Design review of a nanobody against a Mur ligase domain

The target, a Mur ligase C-terminal domain-containing protein from Acidobacteriota: MFRLAHPPGMHNVCNAAAAAAVALYLNVPADLIREGLAKFAGVGRRFDIKGVVNDITVVDDYGHHPAEIRATLEAARGCKFNRLLVLFQPHRYTRTQHLWDEFCRAFNQADILVLLDIYAASEAPIPGVTSEALARAIRDAGHKNVHYFRSMQEGIEFLLKQARPGDAILTIGAGNISRASNEFMVLLGTEHPTPHAHS

The starting nanobody (VHH): EVQLLESGGGLVQPGGSLRLSCAASGRTDSINFSAWFRQAPGKERELVSEIDIFGKTFYADSVKGRFTISRDNSKNTLYLQMNSLKPEDTAVYYCNAEVDIDGEDNNYWGQGTLVTVSS

Structure prediction before any mutation:
Amino acid sequence: MFRLAHPPGMHNVCNAAAAAAVALYLNVPADLIREGLAKFAGVGRRFDIKGVVNDITVVDDYGHHPAEIRATLEAARGCKFNRLLVLFQPHRYTRTQHLWDEFCRAFNQADILVLLDIYAASEAPIPGVTSEALARAIRDAGHKNVHYFRSMQEGIEFLLKQARPGDAILTIGAGNISRASNEFMVLLGTEHPTPHAHS
Amino acid sequence: EVQLLESGGGLVQPGGSLRLSCAASGRTDSINFSAWFRQAPGKERELVSEIDIFGKTFYADSVKGRFTISRDNSKNTLYLQMNSLKPEDTAVYYCNAEVDIDGEDNNYWGQGTLVTVSS
């Protein structure tokens, strides 16, 4: 599945994203929107809108190659969200190593990027191939708002604090990162900051 | 909940070919990635090739152009066609399936099939 496929394929992704925005404006239930988008954007874990809470949209995407990530962010940009807040989990050390330079350029359209540890998928770690190193490389390539957290929970909490009405939060990856999209739906719905630190 | 059984290994001369098969059973509808790994004597297990649920493939640089991964979903079988084999391809080859279950790292492995490339 490639972004450089037939123009109707790219137009379909943009149309689905636009249709979702209009349906949300008309207060259509999120489940019905997801079913419509699956029909346009393909089956399953491609641009899967989990829902909207307090005018913040949560999207889950299976993207694990740089070209897929760029296509997802391009589609999200077409939806006219104020900002794109991305939580990314790389999948496999060898993929991360071999596509390193492409990953450094894959997130230009993300307003905030949070990287989590590489999902090993039973691979041994490769020296120098870490999400922390990748975050530094992405910053060195010019992205001004890149963060790394070892804990998924810390990454979730960081983005919850950053998110504002009109934003989209995108969880991207082929590992267990889809858990984070479910957590965002729950935590945004509770509207609950942690107790103030001096309390 | 996924069982994997490899076959097709053996002894082959340099330049020869082998086709590995991996039959999957159980909850095969939950598989996100199917892959071949290998482990040479005294070395760490390494990814050789993978194929995802959308058919997107990946190959280690050492095997690109020589190996082809493919999948027959009607038979729940993963294949690795290995051409132009070299002595450095000698290893135990393992089939691997990764499932997408929330909150768990679920990878299933076969028992391995030995490939020996020697004159």

The site was built largely from target loops. It included a patch of ring side chains (Tyr62, His64 and His91), a stretch from Tyr119 to Glu123, and the basic Arg45, Arg46 and Arg92. Neighboring helices added Glu68, Arg95 and His98. The nanobody reached this surface with all its CDRs and part of its framework.

The structures and outcomes here are a prediction model's view of the interface, not laboratory measurements. Residues are numbered sequentially along each chain, not by an antibody scheme. Each mutant was made from, and compared with, the current lead, initially the starting design.

The first mutant changed isoleucine 53 to glutamate in CDR2 and was predicted to be neutral. The isoleucine had only grazed target Tyr62, while the glutamate lay against that ring without finding a charged partner. Binder Asn32 gained a hydrogen bond to the same tyrosine and binder Phe58 reached target Thr94, but these contacts brought no clear advantage. The starting design remained the current lead.

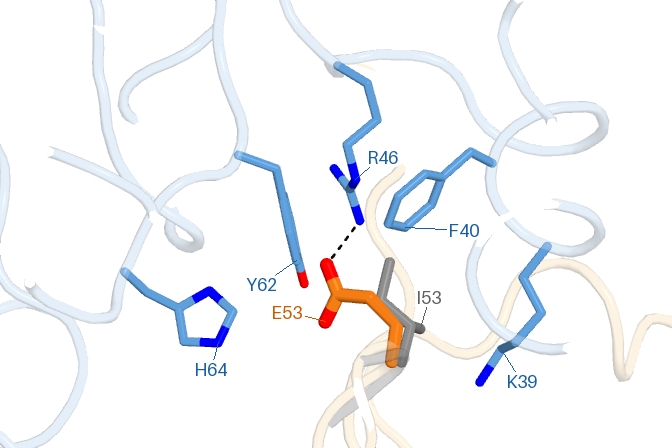
Isoleucine 53 to glutamate near target Arg46, Tyr62 and His64, with the old binder laid onto the new pose, the old side chain gray, the new one orange and target residues blue. The close-ups each come from a single predicted structure, whose polar contacts are dashed; some don't hold up in repeat predictions, and the text doesn't count them.

Changing lysine 56 to arginine, also in CDR2, was predicted to boost binding. The lysine had made no lasting contact. The arginine formed a salt bridge with target Glu68, hydrogen bonded to His64 and rested against His65. Since the charge was unchanged, the gain probably came from the longer reach and flat guanidinium group, which can donate hydrogen bonds in several directions. This mutant became the current lead.

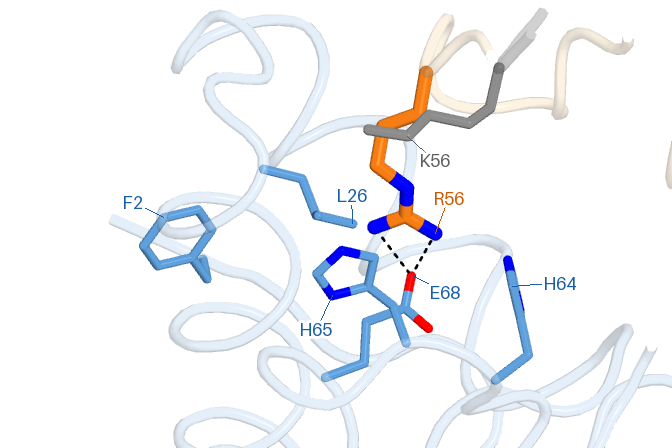
Lysine 56 to arginine, with target His64, His65 and Glu68.

For glutamate 98 to histidine in CDR3, the predicted effect was negative. The glutamate had hydrogen bonded to target His91, whereas the histidine touched Ala121 instead. Trading a polar bond for a small nonpolar contact, and removing a negative charge near target Arg92, plausibly accounted for the decline. Glu98 was kept.

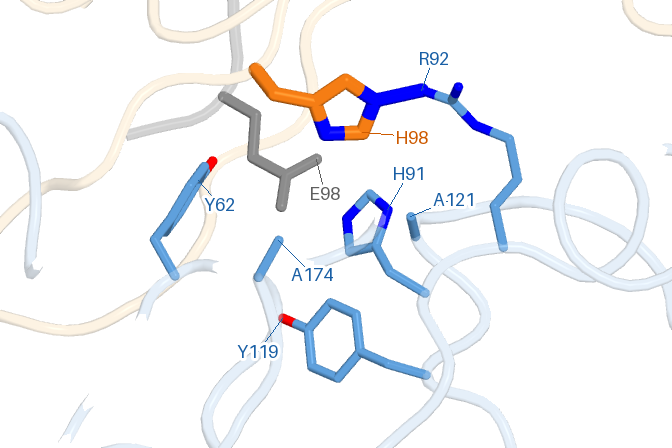
Glutamate 98 to histidine, with target His91, Arg92 and Ala121.

Mutating glutamate 50 to serine in CDR2 was predicted to be strongly deleterious. The glutamate had lain against target Arg92 and formed salt bridges with it and Arg95. With serine, the nanobody could not be placed reliably, so no new contacts could be read. A short, neutral side chain can neither reach as far nor balance those charges, which suggested that Glu50 was an anchor. It stayed in place.

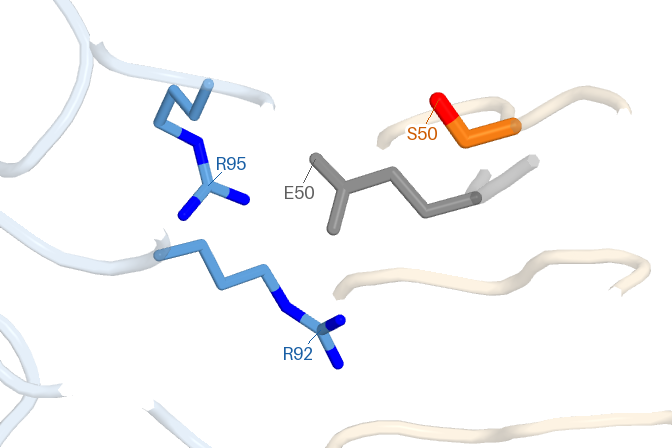
Glutamate 50 to serine, with target Arg92 and Arg95.

In CDR1, phenylalanine 33 to histidine was predicted to diminish binding sharply. The phenylalanine had nestled among target Tyr62, His64, His91 and Ala174, and the mutant yielded no trustworthy model of the complex. Histidine retains a flat ring but is smaller and much more polar, so this patch seemed to need hydrophobic surface more than ring shape. The mutation was dropped.

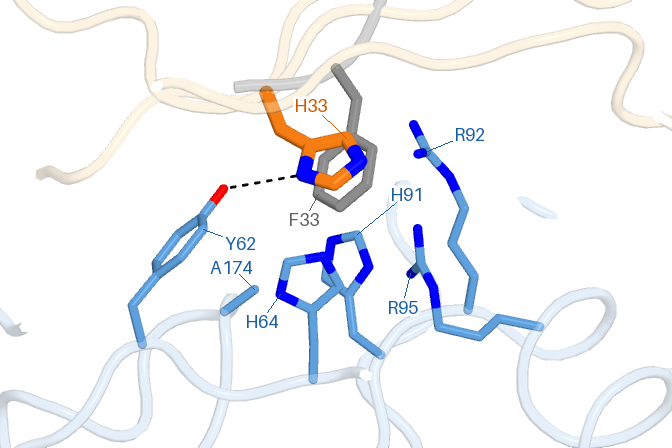
Phenylalanine 33 to histidine, with target Tyr62, His64, His91 and Ala174.

Phenylalanine 33 to valine had a strongly negative predicted effect. Here too, the contacts with the target's ring patch gave way to an uncertain binding mode. Valine is hydrophobic but short, and it may have left too much of the space unfilled. The current lead kept Phe33.

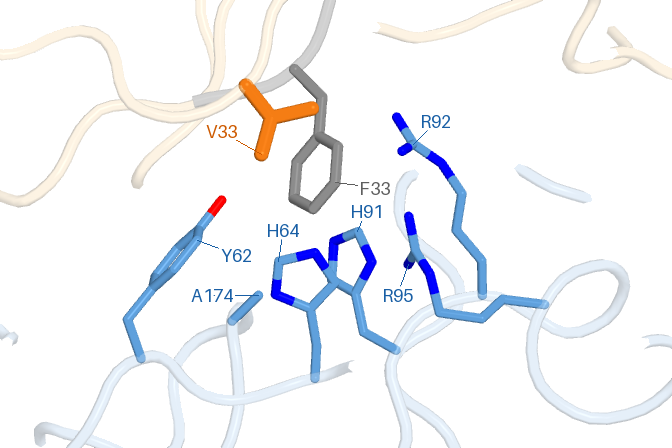
Phenylalanine 33 to valine, with target Tyr62, His64, His91 and Ala174.

The mutant with phenylalanine 54 to isoleucine in CDR2 was predicted to be deleterious. The ring had pressed against target Leu26 and Arg46, while the isoleucine only brushed Arg46 and Glu68. Binder Asn32 also lost its backbone hydrogen bond to target Tyr62, and binder Leu47 and Phe58 lost packing contacts. A broad aromatic face probably suited this surface better than a branched chain, and Phe54 was retained.

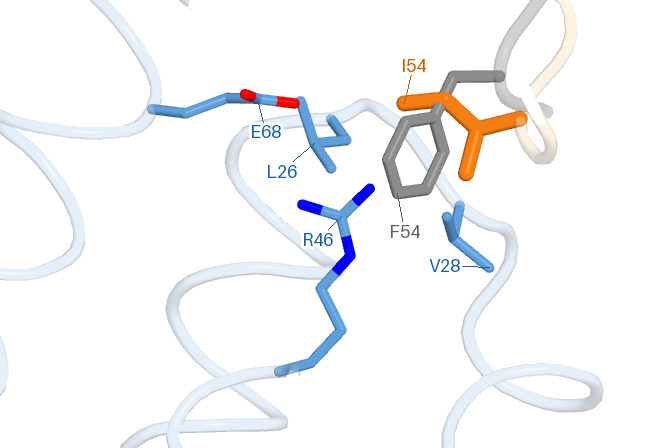
Phenylalanine 54 to isoleucine, with target Leu26, Arg46 and Glu68.

Replacing phenylalanine 58 with aspartate in CDR2 was predicted to be beneficial. The ring had rested on target Thr94 and His98. The aspartate instead formed a salt bridge with Arg95 and a hydrogen bond to His65. This polar, basic corner of the target apparently suited a carboxylate well enough to outweigh the lost packing, including that of binder Asn32 on target Tyr62. The mutant, carrying Arg56 and Asp58, became the current lead.

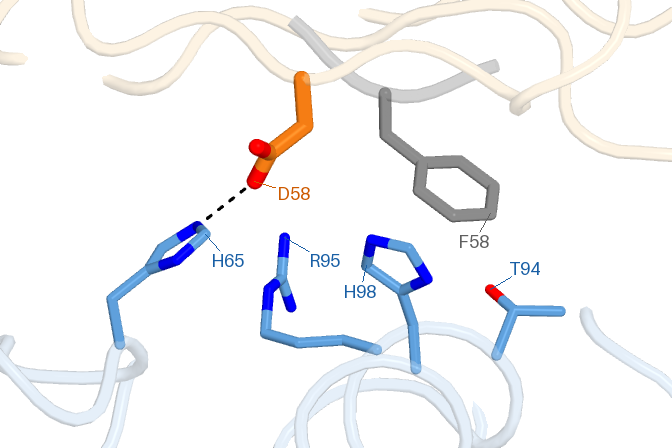
Phenylalanine 58 to aspartate, with target His65, Thr94, Arg95 and His98.

Phenylalanine 54 to isoleucine, repeated on this background, was predicted to diminish binding. The phenylalanine now lay on target Arg46 and Tyr62, whereas the isoleucine settled against Leu26 and Phe40. Binder Asp58 gained a hydrogen bond to target His98, but binder Asn32 lost its bonds to Tyr62 and the Ala174 backbone. Hydrophobic neighbors alone seemed insufficient, since in both backgrounds isoleucine loosened the contact with target Arg46 and disturbed CDR1. Phe54 stayed.

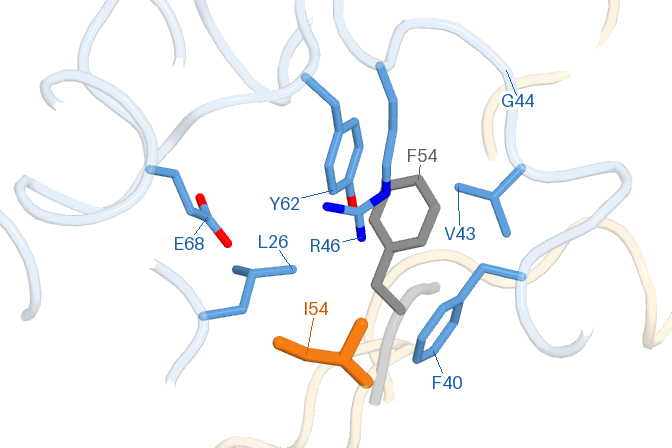
Phenylalanine 54 to isoleucine, with target Leu26, Phe40, Arg46 and Tyr62.

When isoleucine 53 to glutamate was revisited, the predicted effect was positive. The isoleucine had been touching target Tyr62. This time the glutamate formed a salt bridge with Arg46, despite lying near the like charge of target Glu68. Binder Asn32 exchanged its earlier hydrogen bonds for a different bond and packing with target Tyr62. The salt bridge, absent in the first attempt, was the likeliest source of the gain, and the intervening mutations may have positioned CDR2 to allow it. Glu53 joined the current lead.

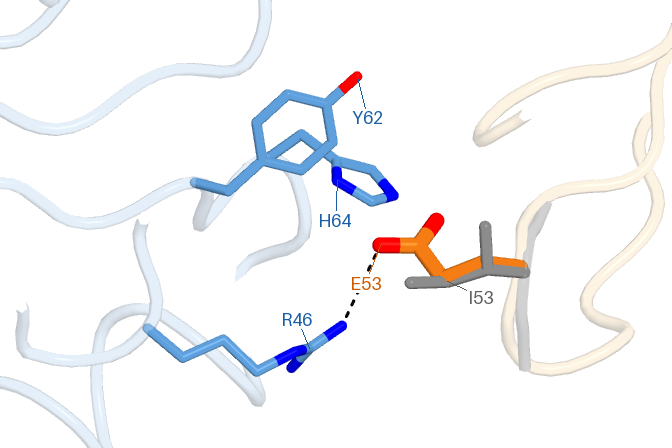
Isoleucine 53 to glutamate, with the old binder laid onto the new pose near target Arg46, Tyr62 and His64.

Arginine 56 to isoleucine was predicted to be highly deleterious. The arginine had lain on target His65 and paired with Glu68, which the isoleucine scarcely reached. Binder Glu53 also lost its salt bridge to target Arg46, and binder Asp58 came away from His98. Arg56 thus appeared to steady much of CDR2, perhaps partly by offsetting the loop's acidic residues as they approached target Glu68. It was retained.

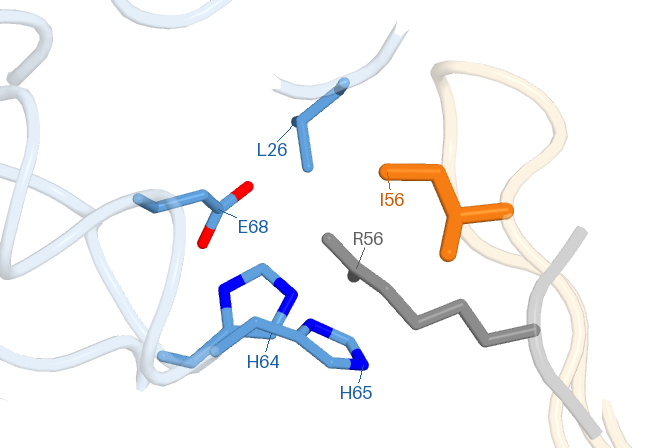
Arginine 56 to isoleucine, with target His64, His65 and Glu68.

Changing asparagine 107 to glutamine in CDR3 was predicted to boost binding. The asparagine had been only marginally in contact with target Ser122. The glutamine hydrogen bonded to that serine and lay against Ala121, so an extra methylene apparently brought the same neutral amide within useful range. Although binder Asn32, Leu47 and Asp100 gave up some contacts, this mutant became the current lead.

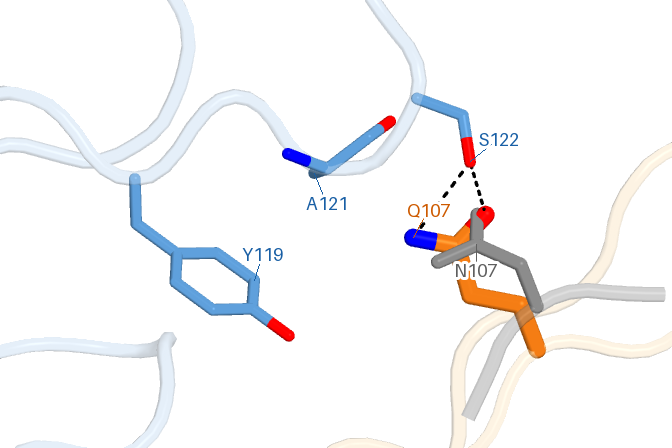
Asparagine 107 to glutamine, with target Tyr119, Ala121 and Ser122.

For glutamine 107 to arginine, the predicted effect was strongly negative. The local contacts did not explain this, since the arginine kept the glutamine's interactions with target Ala121 and Ser122 and added a hydrogen bond to Tyr119. Farther away, binder Glu104 lost its salt bridge to target Arg179, and binder Phe54 left target Phe40. The larger, positive side chain may have disturbed the acidic CDR3, but that was only an inference. Gln107 was kept.

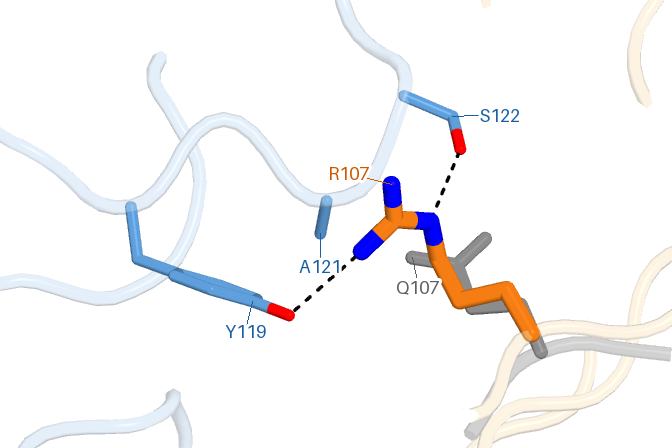
Glutamine 107 to arginine, with target Tyr119, Ala121 and Ser122.

Phenylalanine 33 to isoleucine was predicted to be neutral. The isoleucine still touched target His64 but lost the ring's contacts with Tyr62, His91 and Ala174, and binder Phe54 slipped off target Phe40. Those losses did not explain why the design held up. Isoleucine may have supplied enough hydrophobic bulk where valine and histidine had not. However, those were tested on an earlier lead, so the improved surroundings could also have made this position more forgiving. The current lead was unchanged.

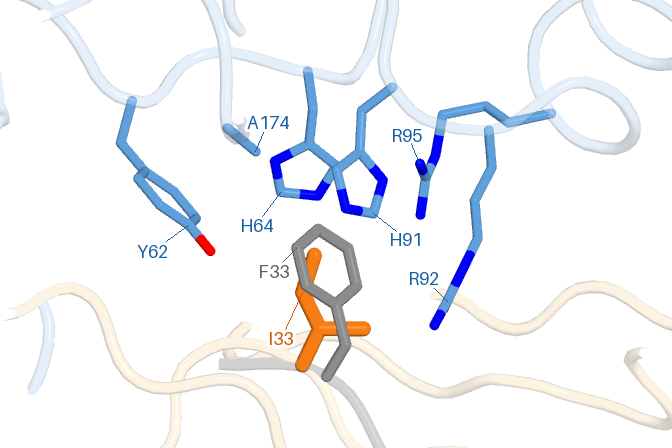
Phenylalanine 33 to isoleucine, with target Tyr62, His64, His91 and Ala174.

Arginine 56 to isoleucine, now alongside Gln107, was predicted to diminish binding greatly. The isoleucine preserved contact with target His65 but lost the arginine's packing and salt bridge with Glu68. Binder Asp58 stopped packing against target His98, and binder Glu98 lost its salt bridge to target Arg92. Packing alone seemed unable to replace a well-placed positive charge, and Arg56 remained.

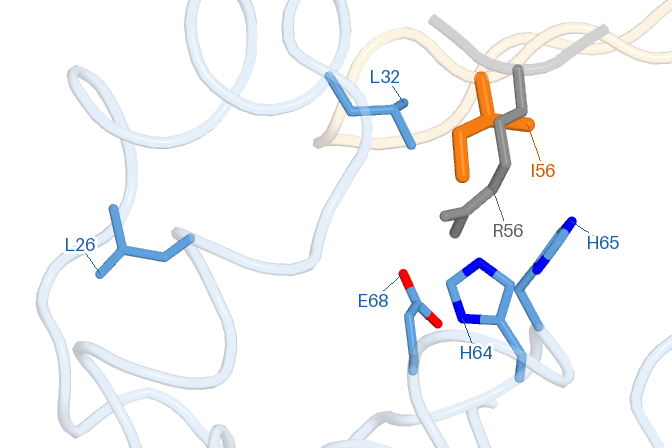
Arginine 56 to isoleucine, with target His64, His65 and Glu68.

Mutating aspartate 52 to serine in CDR2 had a strongly negative predicted effect. The aspartate had sat close to the like charge of target Glu68, but it had also hydrogen bonded to and packed against His64. With serine, no dependable arrangement of the complex emerged. The His64 interaction, or a role in shaping CDR2, probably mattered more than the repulsion. Asp52 was kept.

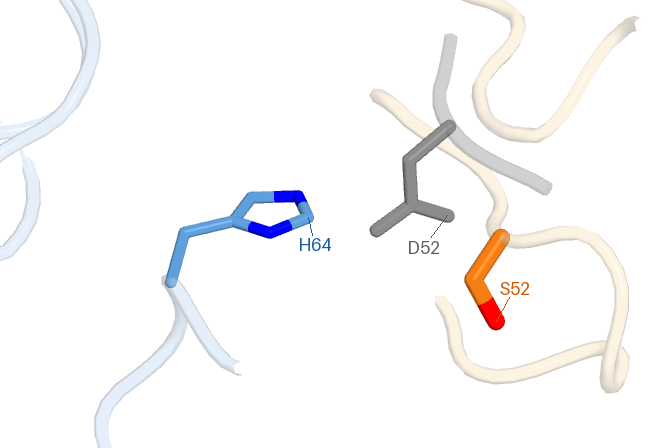
Aspartate 52 to serine, with target His64.

The best design overall combined isoleucine 53 to glutamate, lysine 56 to arginine, phenylalanine 58 to aspartate and asparagine 107 to glutamine. It was predicted to be far better than the starting nanobody, with a confidently modelled interface.

Its sequence: EVQLLESGGGLVQPGGSLRLSCAASGRTDSINFSAWFRQAPGKERELVSEIDEFGRTDYADSVKGRFTISRDNSKNTLYLQMNSLKPEDTAVYYCNAEVDIDGEDNQYWGQGTLVTVSS

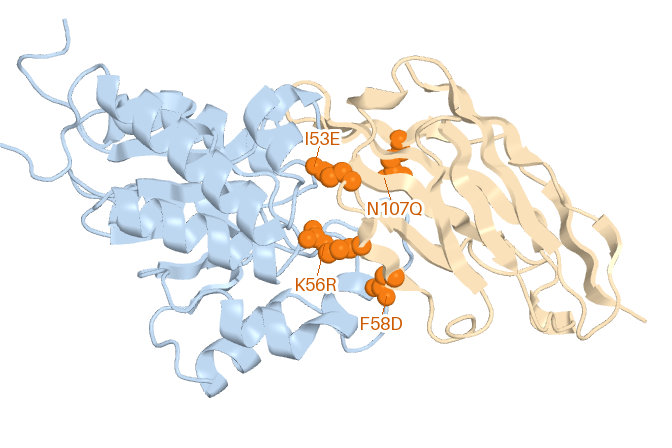
The whole final complex, with the target pale blue, the binder pale orange and the side chains that differ from the start as orange spheres.

Taken together, the predictions favored a mostly acidic CDR2 with a precisely placed positive charge. Binder Glu50 paired with target Arg92 and Arg95, Asp52 held target His64, and Arg56 met target Glu68. Binder Glu53 helped when it could reach target Arg46. Aspartate was preferred to phenylalanine at binder position 58, where its partners shifted from target His65 and Arg95 to His98 in the final model.

Around that network, the predictions favored a sizeable hydrophobic side chain at binder position 33 (phenylalanine, with isoleucine tolerated in the improved design) and an aromatic ring at 54 against target Arg46. In CDR3, they favored Glu98 facing target His91 and Arg92, and the neutral amide of Gln107 on target Ala121 and Ser122. They argued against serine at binder positions 50 and 52, histidine or valine at 33, isoleucine at 54 or 56, histidine at 98 and arginine at 107.